# Side-chain replacements in a minibinder against a coral F5/8 type C domain

The binder covers a patch of β-strands and adjoining loops on an F5/8 type C domain-containing protein from stony corals (Scleractinia). It is a 65-residue minibinder that lays two helices against this surface.

Target sequence: MQSGKIRDNQLTASSHAKHFEAFKARLHGQSCWRSVQNDTGEFLEINFSSQKTYVNGISTQGDPQADNWTQQYYVAYYWGSVWKNLTQAYIEDVKIFQGNWDRTSTIIHPLEQRFYATAVRIYPLKWHGNIALRLELYSC

Starting binder sequence: NNLLSGNYGSNPTFEDKKAMLELQIREAEQKAIEHPDDAAYYLGMAALTRRELASLERRHAEAQQ

The predicted pose of the binder on its target:
Amino acid sequence: MQSGKIRDNQLTASSHAKHFEAFKARLHGQSCWRSVQNDTGEFLEINFSSQKTYVNGISTQGDPQADNWTQQYYVAYYWGSVWKNLTQAYIEDVKIFQGNWDRTSTIIHPLEQRFYATAVRIYPLKWHGNIALRLELYSC
Amino acid sequence: NNLLSGNYGSNPTFEDKKAMLELQIREAEQKAIEHPDDAAYYLGMAALTRRELASLERRHAEAQQ
Repeated sequence: MQSGKIRDNQLTASSHAKHFEAFKARLHGQSCWRSVQNDTGEFLEINFSSQKTYVNGISTQGDPQADNWTQQYYVAYYWGSVWKNLTQAYIEDVKIFQGNWDRTSTIIHPLEQRFYATAVRIYPLKWHGNIALRLELYSC
Repeated sequence: NNLLSGNYGSNPTFEDKKAMLELQIREAEQKAIEHPDDAAYYLGMAALTRRELASLERRHAEAQQ
């Protein structure tokens, strides 16, 4: 299982609450990323430093210290010099992922459509409490 | 804005959570069949999800004692 090699400077976000910076969003960590506001359009980004990466799966966890978790999200990826939304096959509707329901459970999605990317963004759509994420990408 | 948190009957029930994890396991195993060159990655995801399901079931059983 390829995981855990993302450096702190490879994790960025649209915003972050004080003490909840993007680099704290490591799966199984003791903290998490939280956005400054609870709005759609906020995102957590993983940048592979221009390395082409084939993404097979995504896992998420909530805030380990308080009742904050992301319940649904969608995914965008940077490939071919553009950002693309990950869609359901055939119909081009954006794929909505069912995410977390508590602080600690790991929810793992094997991808229907795998993709190459040099960067990936997770966009929360629904949440309990505040937007919060811990994240891992599965790649080869 | 908790409106978007889907206050849909409060949190999902144990049975809802169990069903969702079981679905994720089935999907991972199906992907392993569909993509034999990547089967190890998908079977690994299924195994991790089985561990999560076992943990969920254990916590549920303990809470009922």

All structures and binding outcomes here come from computational prediction, and none is an experimental measurement. Each design modifies the incumbent, the best binder so far, and every replaced residue belongs to the binder.

## 1. Asn2→Gln

Asn2, in the N-terminal loop, has no stable contact with the target. Neither the variant nor the incumbent is predicted to be the better binder, so the incumbent stays. Gln2 also finds no partner, although binder Tyr41 gains a contact with target Met1.

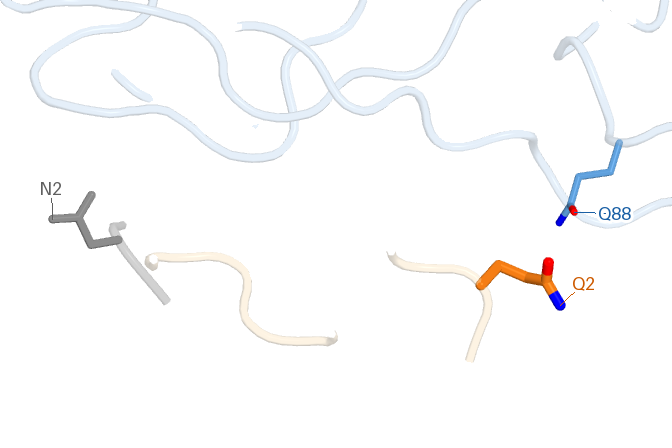
Asn2→Gln with target Gln88, the old binder superposed on the new pose, showing the old side chain in gray, the new in orange and target residues in blue. Dashes in these pictures mark polar contacts in a single prediction; the description keeps to bonds found in a majority of the models.

## 2. Leu3→Phe and Lys31→His

Leu3 has no steady partner, while Lys31, in helix 1, lies against target Glu112 and hydrogen-bonds to its backbone. With both replacements, the binder is predicted to bind better and becomes the incumbent. Phe3 reaches target Trp101, and His31 adds target Pro110 to the Glu112 contacts. Either ring could help by covering nonpolar surface.

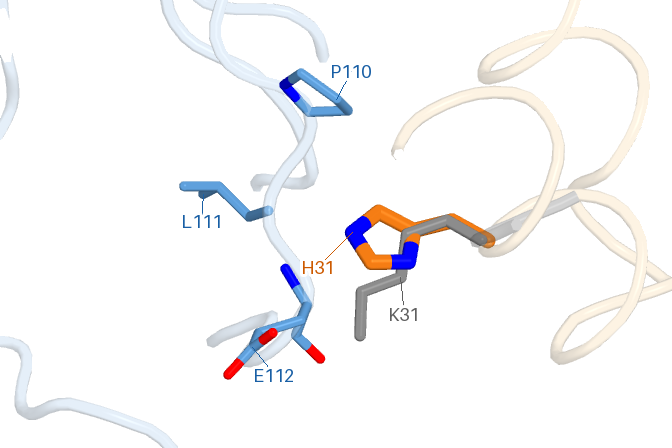
Lys31→His with target Pro110, Leu111 and Glu112.

## 3. Phe3→Thr and His35→Asp

Phe3 rests on target Trp101, and His35, in the loop between the helices, packs and hydrogen-bonds with target Arg114. In the modelled complex, the variant binds far less favorably than the incumbent and is discarded. Thr3 meets target Gln88 instead, and Asp35 forms a salt bridge with Arg114. These contacts do not readily explain so large a loss.

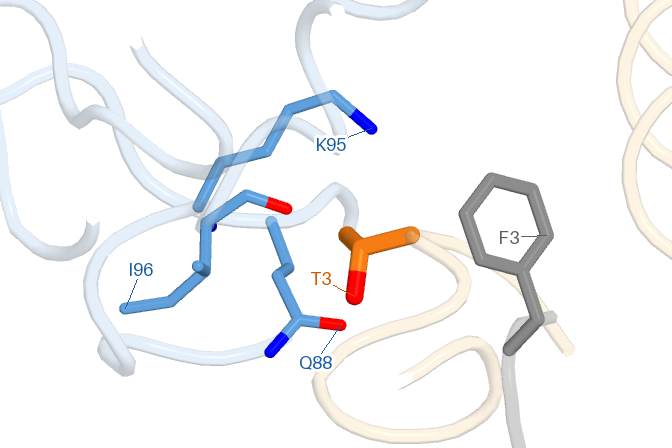
Phe3→Thr with target Gln88, Lys95 and Ile96, the old binder superposed on the new pose.

## 4. Lys17→Glu and Tyr41→Trp

Lys17, in helix 1, leans on target Trp101, and Tyr41, in helix 2, on target Cys140. Judged against the incumbent, the variant's predicted hold is far looser, and it is dropped. Its placement is too uncertain for contacts to be assigned. The charge reversal, the larger ring or both may be responsible.

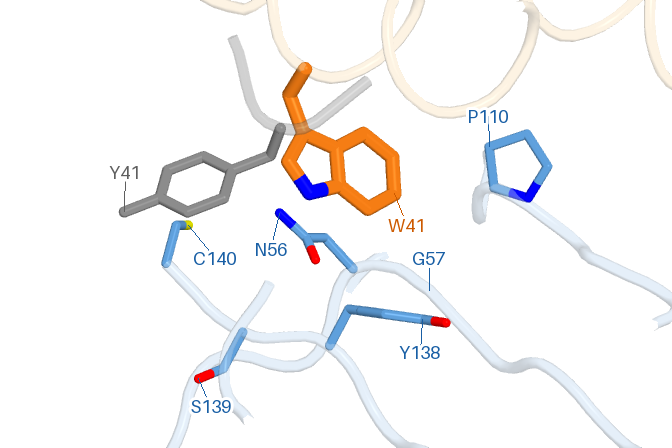
Tyr41→Trp with target residues including Asn56, Tyr138, Ser139 and Cys140.

## 5. Tyr41→Gln

Tyr41 sits against Cys140, the target's last residue. Of the two designs, the better predicted binder is the variant, which becomes the incumbent. Gln41 hydrogen-bonds to the backbone of target Ser139. This lone replacement suggests that the strand's backbone is better served by a flexible amide than by a ring.

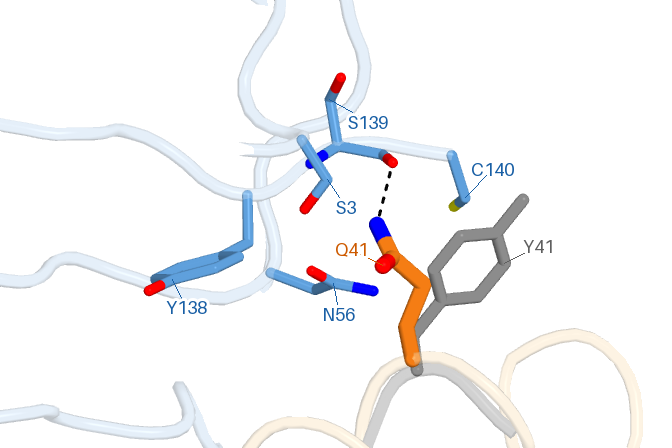
Tyr41→Gln with target residues including Tyr138, Ser139 and Cys140.

## 6. Asn11→Tyr and Lys17→Thr

Asn11 is a loop residue without lasting target contact, and Lys17 lies on target Trp101. The binder ends up with much weaker predicted binding, so the incumbent stands. The pose changes, putting Tyr11 on target Cys140 and leaving Thr17 grazing target Pro110. Lys17's long side chain may help anchor the original pose, but it has not been replaced alone.

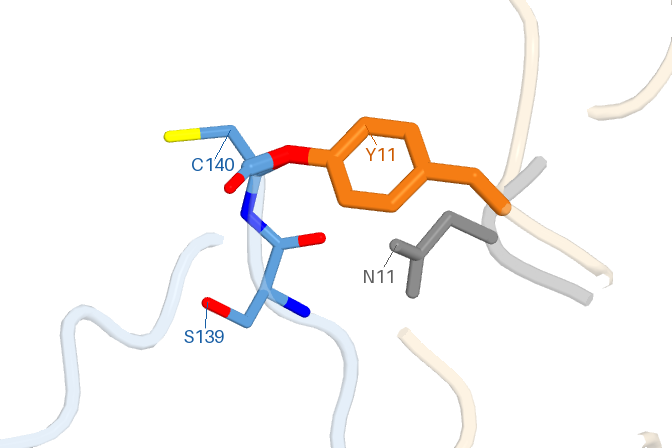
Asn11→Tyr with target Ser139 and Cys140, the old binder superposed on the new pose.

## 7. Gly6→His and Tyr42→Asp

Gly6 brushes target Gln72 and Gln98. Tyr42, in helix 2, packs against target Asn56, Pro110 and Arg114 and hydrogen-bonds to the Leu111 backbone. In complex with the target, the variant is predicted to bind less favorably than the incumbent and is set aside. His6 has no steady partner, and Asp42 makes only a salt bridge with Arg114. Binder Phe3 loses target Trp101, and binder His31 shifts from Pro110 and Glu112 to Arg114. One charge pair probably cannot replace the tyrosine's broad contact, though His6 may contribute.

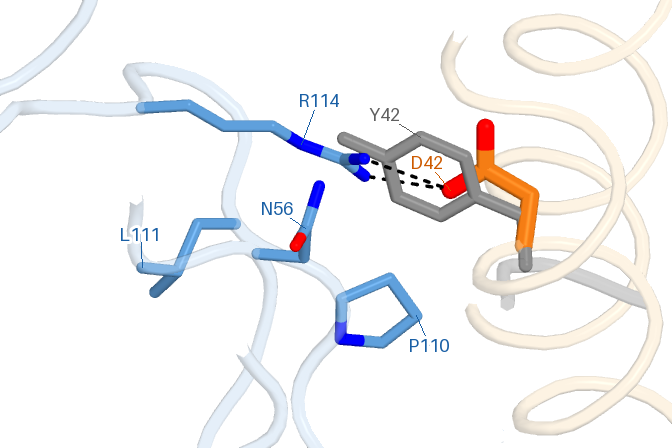
Tyr42→Asp with target Asn56, Pro110, Leu111 and Arg114.

## 8. Ala28→Phe and Leu48→Ile

Ala28, in helix 1, meets target Pro110, and Leu48, in helix 2, meets target Ile108 and Tyr138. The variant's computed hold is much looser than the incumbent's, and it is rejected. Phe28 spreads across target Ile108, His109 and Pro110, while Ile48 only skims target Thr106 and Tyr138. Binder Tyr42 loses its backbone hydrogen bond, and binder Met45 loses target Asn56 and Pro110. The ring may wedge helix 2 away, or the β-branched isoleucine may fit poorly.

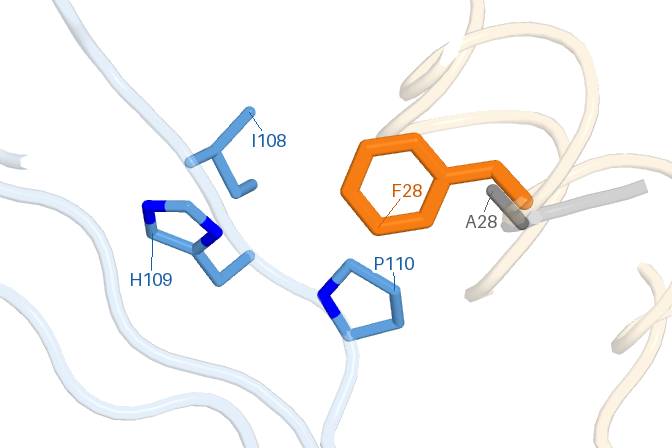
Ala28→Phe with target Ile108, His109 and Pro110.

## 9. Leu21→Phe and Ala28→Tyr

In helix 1, Leu21 contacts target Trp101 and Ala28 contacts target Pro110. The incumbent is by far the better predicted binder and is retained. The variant has no reliable pose. A second large loss with a ring at position 28 suggests limited room there, although both involve another replacement.

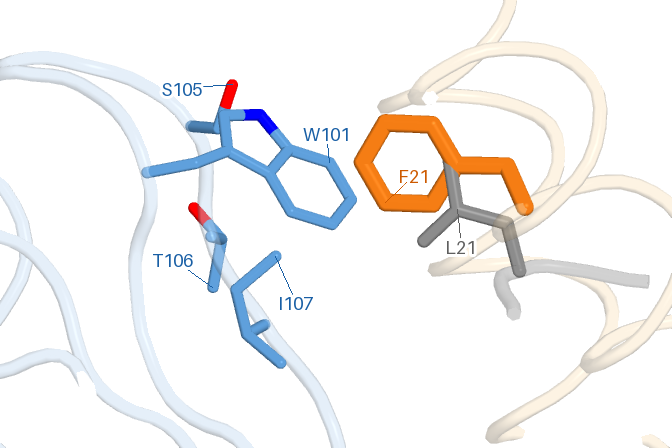
Leu21→Phe with target Trp101, Ser105, Thr106 and Ile107.

## 10. Ser55→Arg

Ser55, late in helix 2, makes no persistent target contact. With arginine, the binder is expected to bind about as well as before, and the incumbent stays. Arg55 finds no steady partner either, and binder Phe3 leaves target Trp101 at no apparent cost.

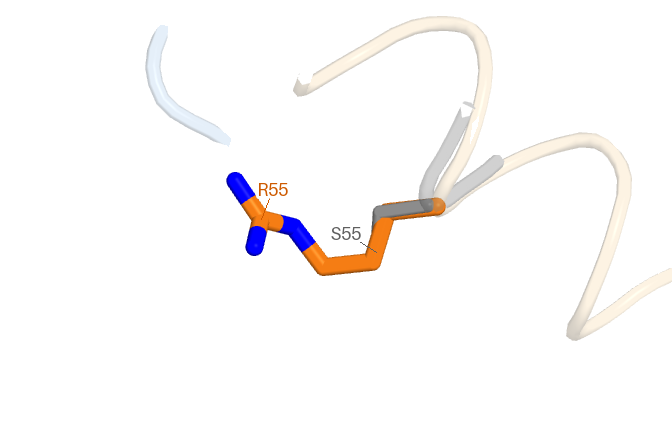
Ser55→Arg, with no target residue near enough to be drawn.

## 11. Gln41→Leu and Met45→Phe

Gln41 hydrogen-bonds to the target Ser139 backbone. Met45, one helical turn on, nestles among target Asn56, Gly57, Ile108, Pro110 and Tyr138. The modelled variant binds far less favorably and is discarded. Leu41 touches Asn56 but cannot make the hydrogen bond. Phe45 keeps all of methionine's neighbors, while binder Tyr42 loses Asn56. The missing bond, a rigid ring in a site suited to a flexible chain, or both could account for this.

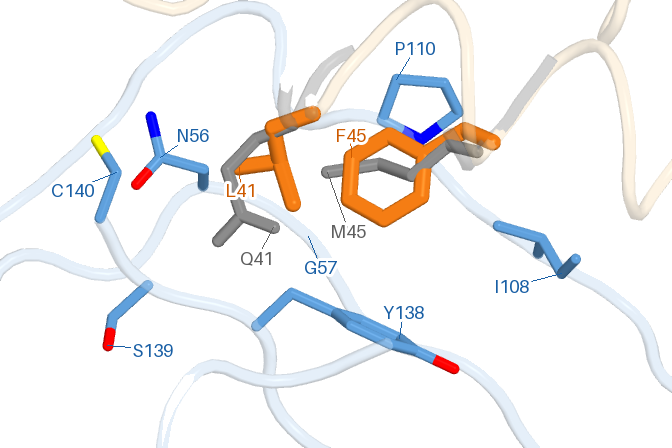
Gln41→Leu and Met45→Phe with target Asn56, Gly57, Ile108, Pro110, Tyr138, Ser139 and Cys140.

## 12. Phe3→Lys and Met20→Arg

Phe3 and the helix 1 residue Met20 both touch target Gln98 and Trp101. The variant's predicted hold is neither firmer nor looser, leaving the incumbent in place. Lys3 disengages, while Arg20 keeps methionine's packing and hydrogen-bonds to the backbone of target Gln98 and Gly99. Binder Gln24 loses its bond to the target Ile108 backbone. Gains and losses may cancel.

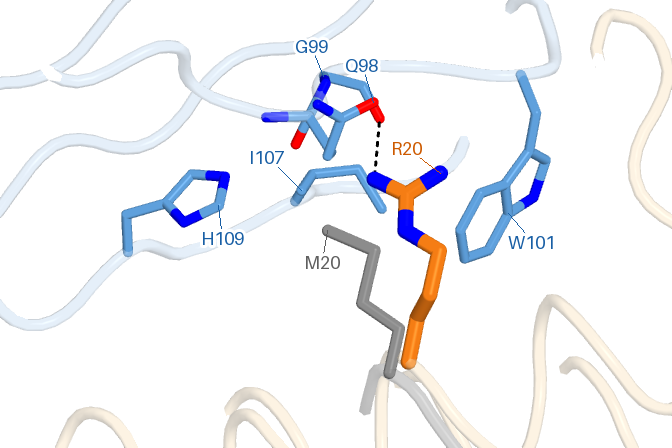
Met20→Arg with target residues including Gln98, Gly99 and Trp101.

## 13. His31→Tyr and Ser55→Arg

His31 lies on target Pro110 and Glu112, and Ser55 has no regular partner. Of the two designs, the variant is predicted to bind better and becomes the incumbent. Tyr31 covers target Leu111 as well, and Arg55 now packs and hydrogen-bonds with target Thr104. Binder Phe3 leaves target Trp101, and binder Glu34 approaches the like-charged Glu112. Since Arg55 alone made little difference, the gain probably requires the larger ring at position 31, alone or with the arginine.

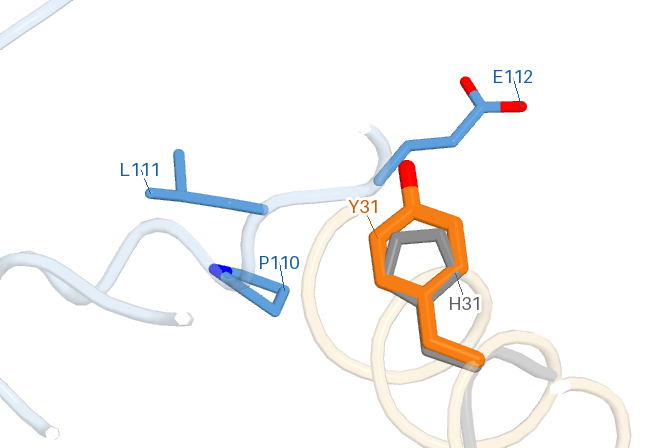
His31→Tyr with target Pro110, Leu111 and Glu112.

## 14. Glu27→Gln and Tyr31→Phe

Glu27, in helix 1, just reaches target Pro110, while Tyr31 spans target Pro110, Leu111 and Glu112. Predicted binding ends up about as before, and the incumbent is kept. Both new residues reproduce the old contacts, suggesting that neither the charge nor the hydroxyl matters much.

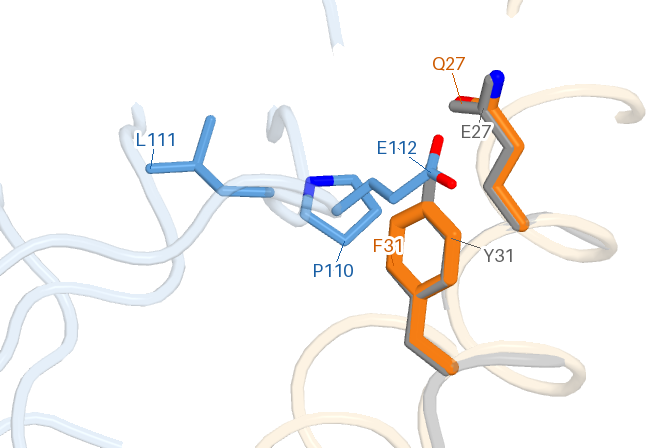
Glu27→Gln and Tyr31→Phe with target Pro110, Leu111 and Glu112.

## 15. Tyr31→Phe and Pro36→Gly

Tyr31 covers target Pro110, Leu111 and Glu112, whereas Pro36, between the helices, has no stable target contact. In the modelled complex, the variant binds about as favorably as the incumbent, which remains. Gly36 stays unengaged and Phe31 keeps the same partners, again pointing to the ring as the useful feature.

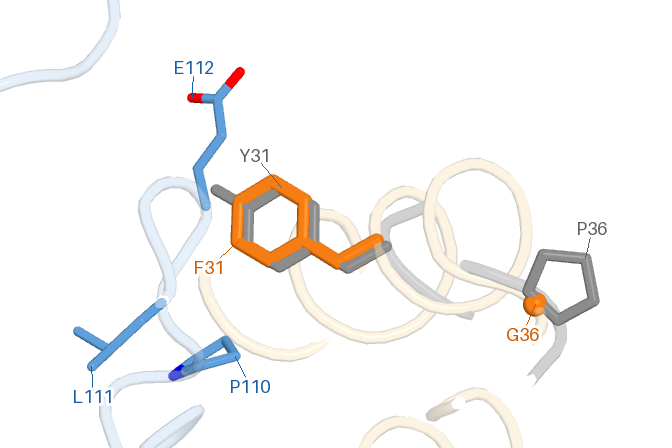
Tyr31→Phe and Pro36→Gly with target Pro110, Leu111 and Glu112.

## 16. Gln24→Ile and His35→Asn

Gln24, in helix 1, hydrogen-bonds to target His109 and the Ile108 backbone, and His35 engages target Arg114. The variant's computed hold roughly matches the incumbent's, and it is not adopted. Ile24 packs against target Ile108 and Pro110, Asn35 lets go of Arg114, and binder Tyr8 gains target Gln98. Nonpolar contact may compensate for the lost hydrogen bonds.

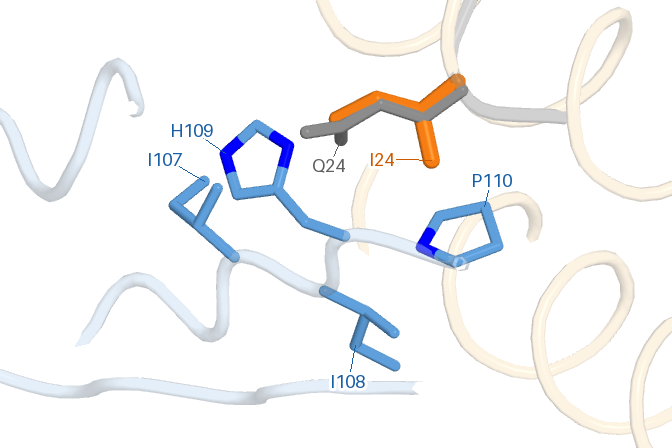
Gln24→Ile with target Ile107, Ile108, His109 and Pro110.

## What the predictions favor

The best binder is design 13, which differs from the start by Leu3→Phe, Lys31→Tyr, Tyr41→Gln and Ser55→Arg. It is predicted to bind far better than the starting design, with a confidently modelled interface.

Final binder sequence: NNFLSGNYGSNPTFEDKKAMLELQIREAEQYAIEHPDDAAQYLGMAALTRRELARLERRHAEAQQ

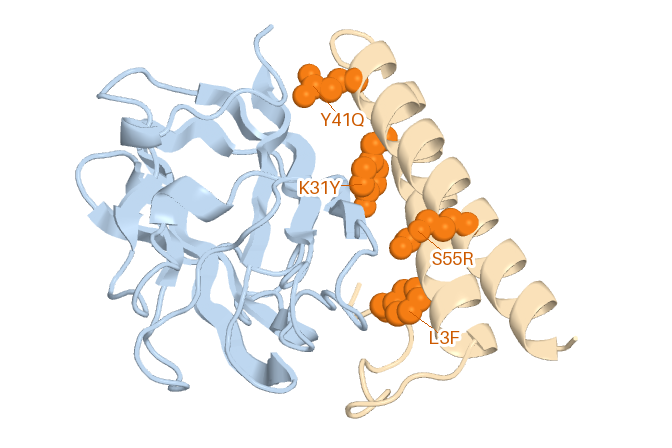
The final complex, with the target in pale blue, the binder in pale orange and side chains that differ from the start as orange spheres.

The predictions favor close nonpolar packing around target Ile108, Pro110 and Tyr138. The binder supplies a small Ala28, a flexible Met45, Leu48 and an aromatic Tyr42, with tyrosine or phenylalanine at position 31 covering target Pro110 to Glu112. Target Trp101 is covered by binder Pro12, Lys17, Met20 and Leu21. Position 20 appears to accept arginine, and the Phe3 contact seems dispensable.

Polar contacts border this core. The best-supported choice is glutamine at binder position 41, bonded to the target Ser139 backbone. Binder Asp38 pairs with target Arg114, while binder Glu52 and Arg55 meet the target loop from Thr104 to Thr106. The hydrogen bonds of binder Gln24 and His35 appear replaceable.

The predictions disfavor rings at binder positions 21, 28 and 45, tryptophan or leucine at 41, isoleucine at 48, glutamate or threonine at 17, and aspartate at 35 or 42, despite its salt bridge. Each of these cautions comes from paired replacements, so individual blame remains uncertain.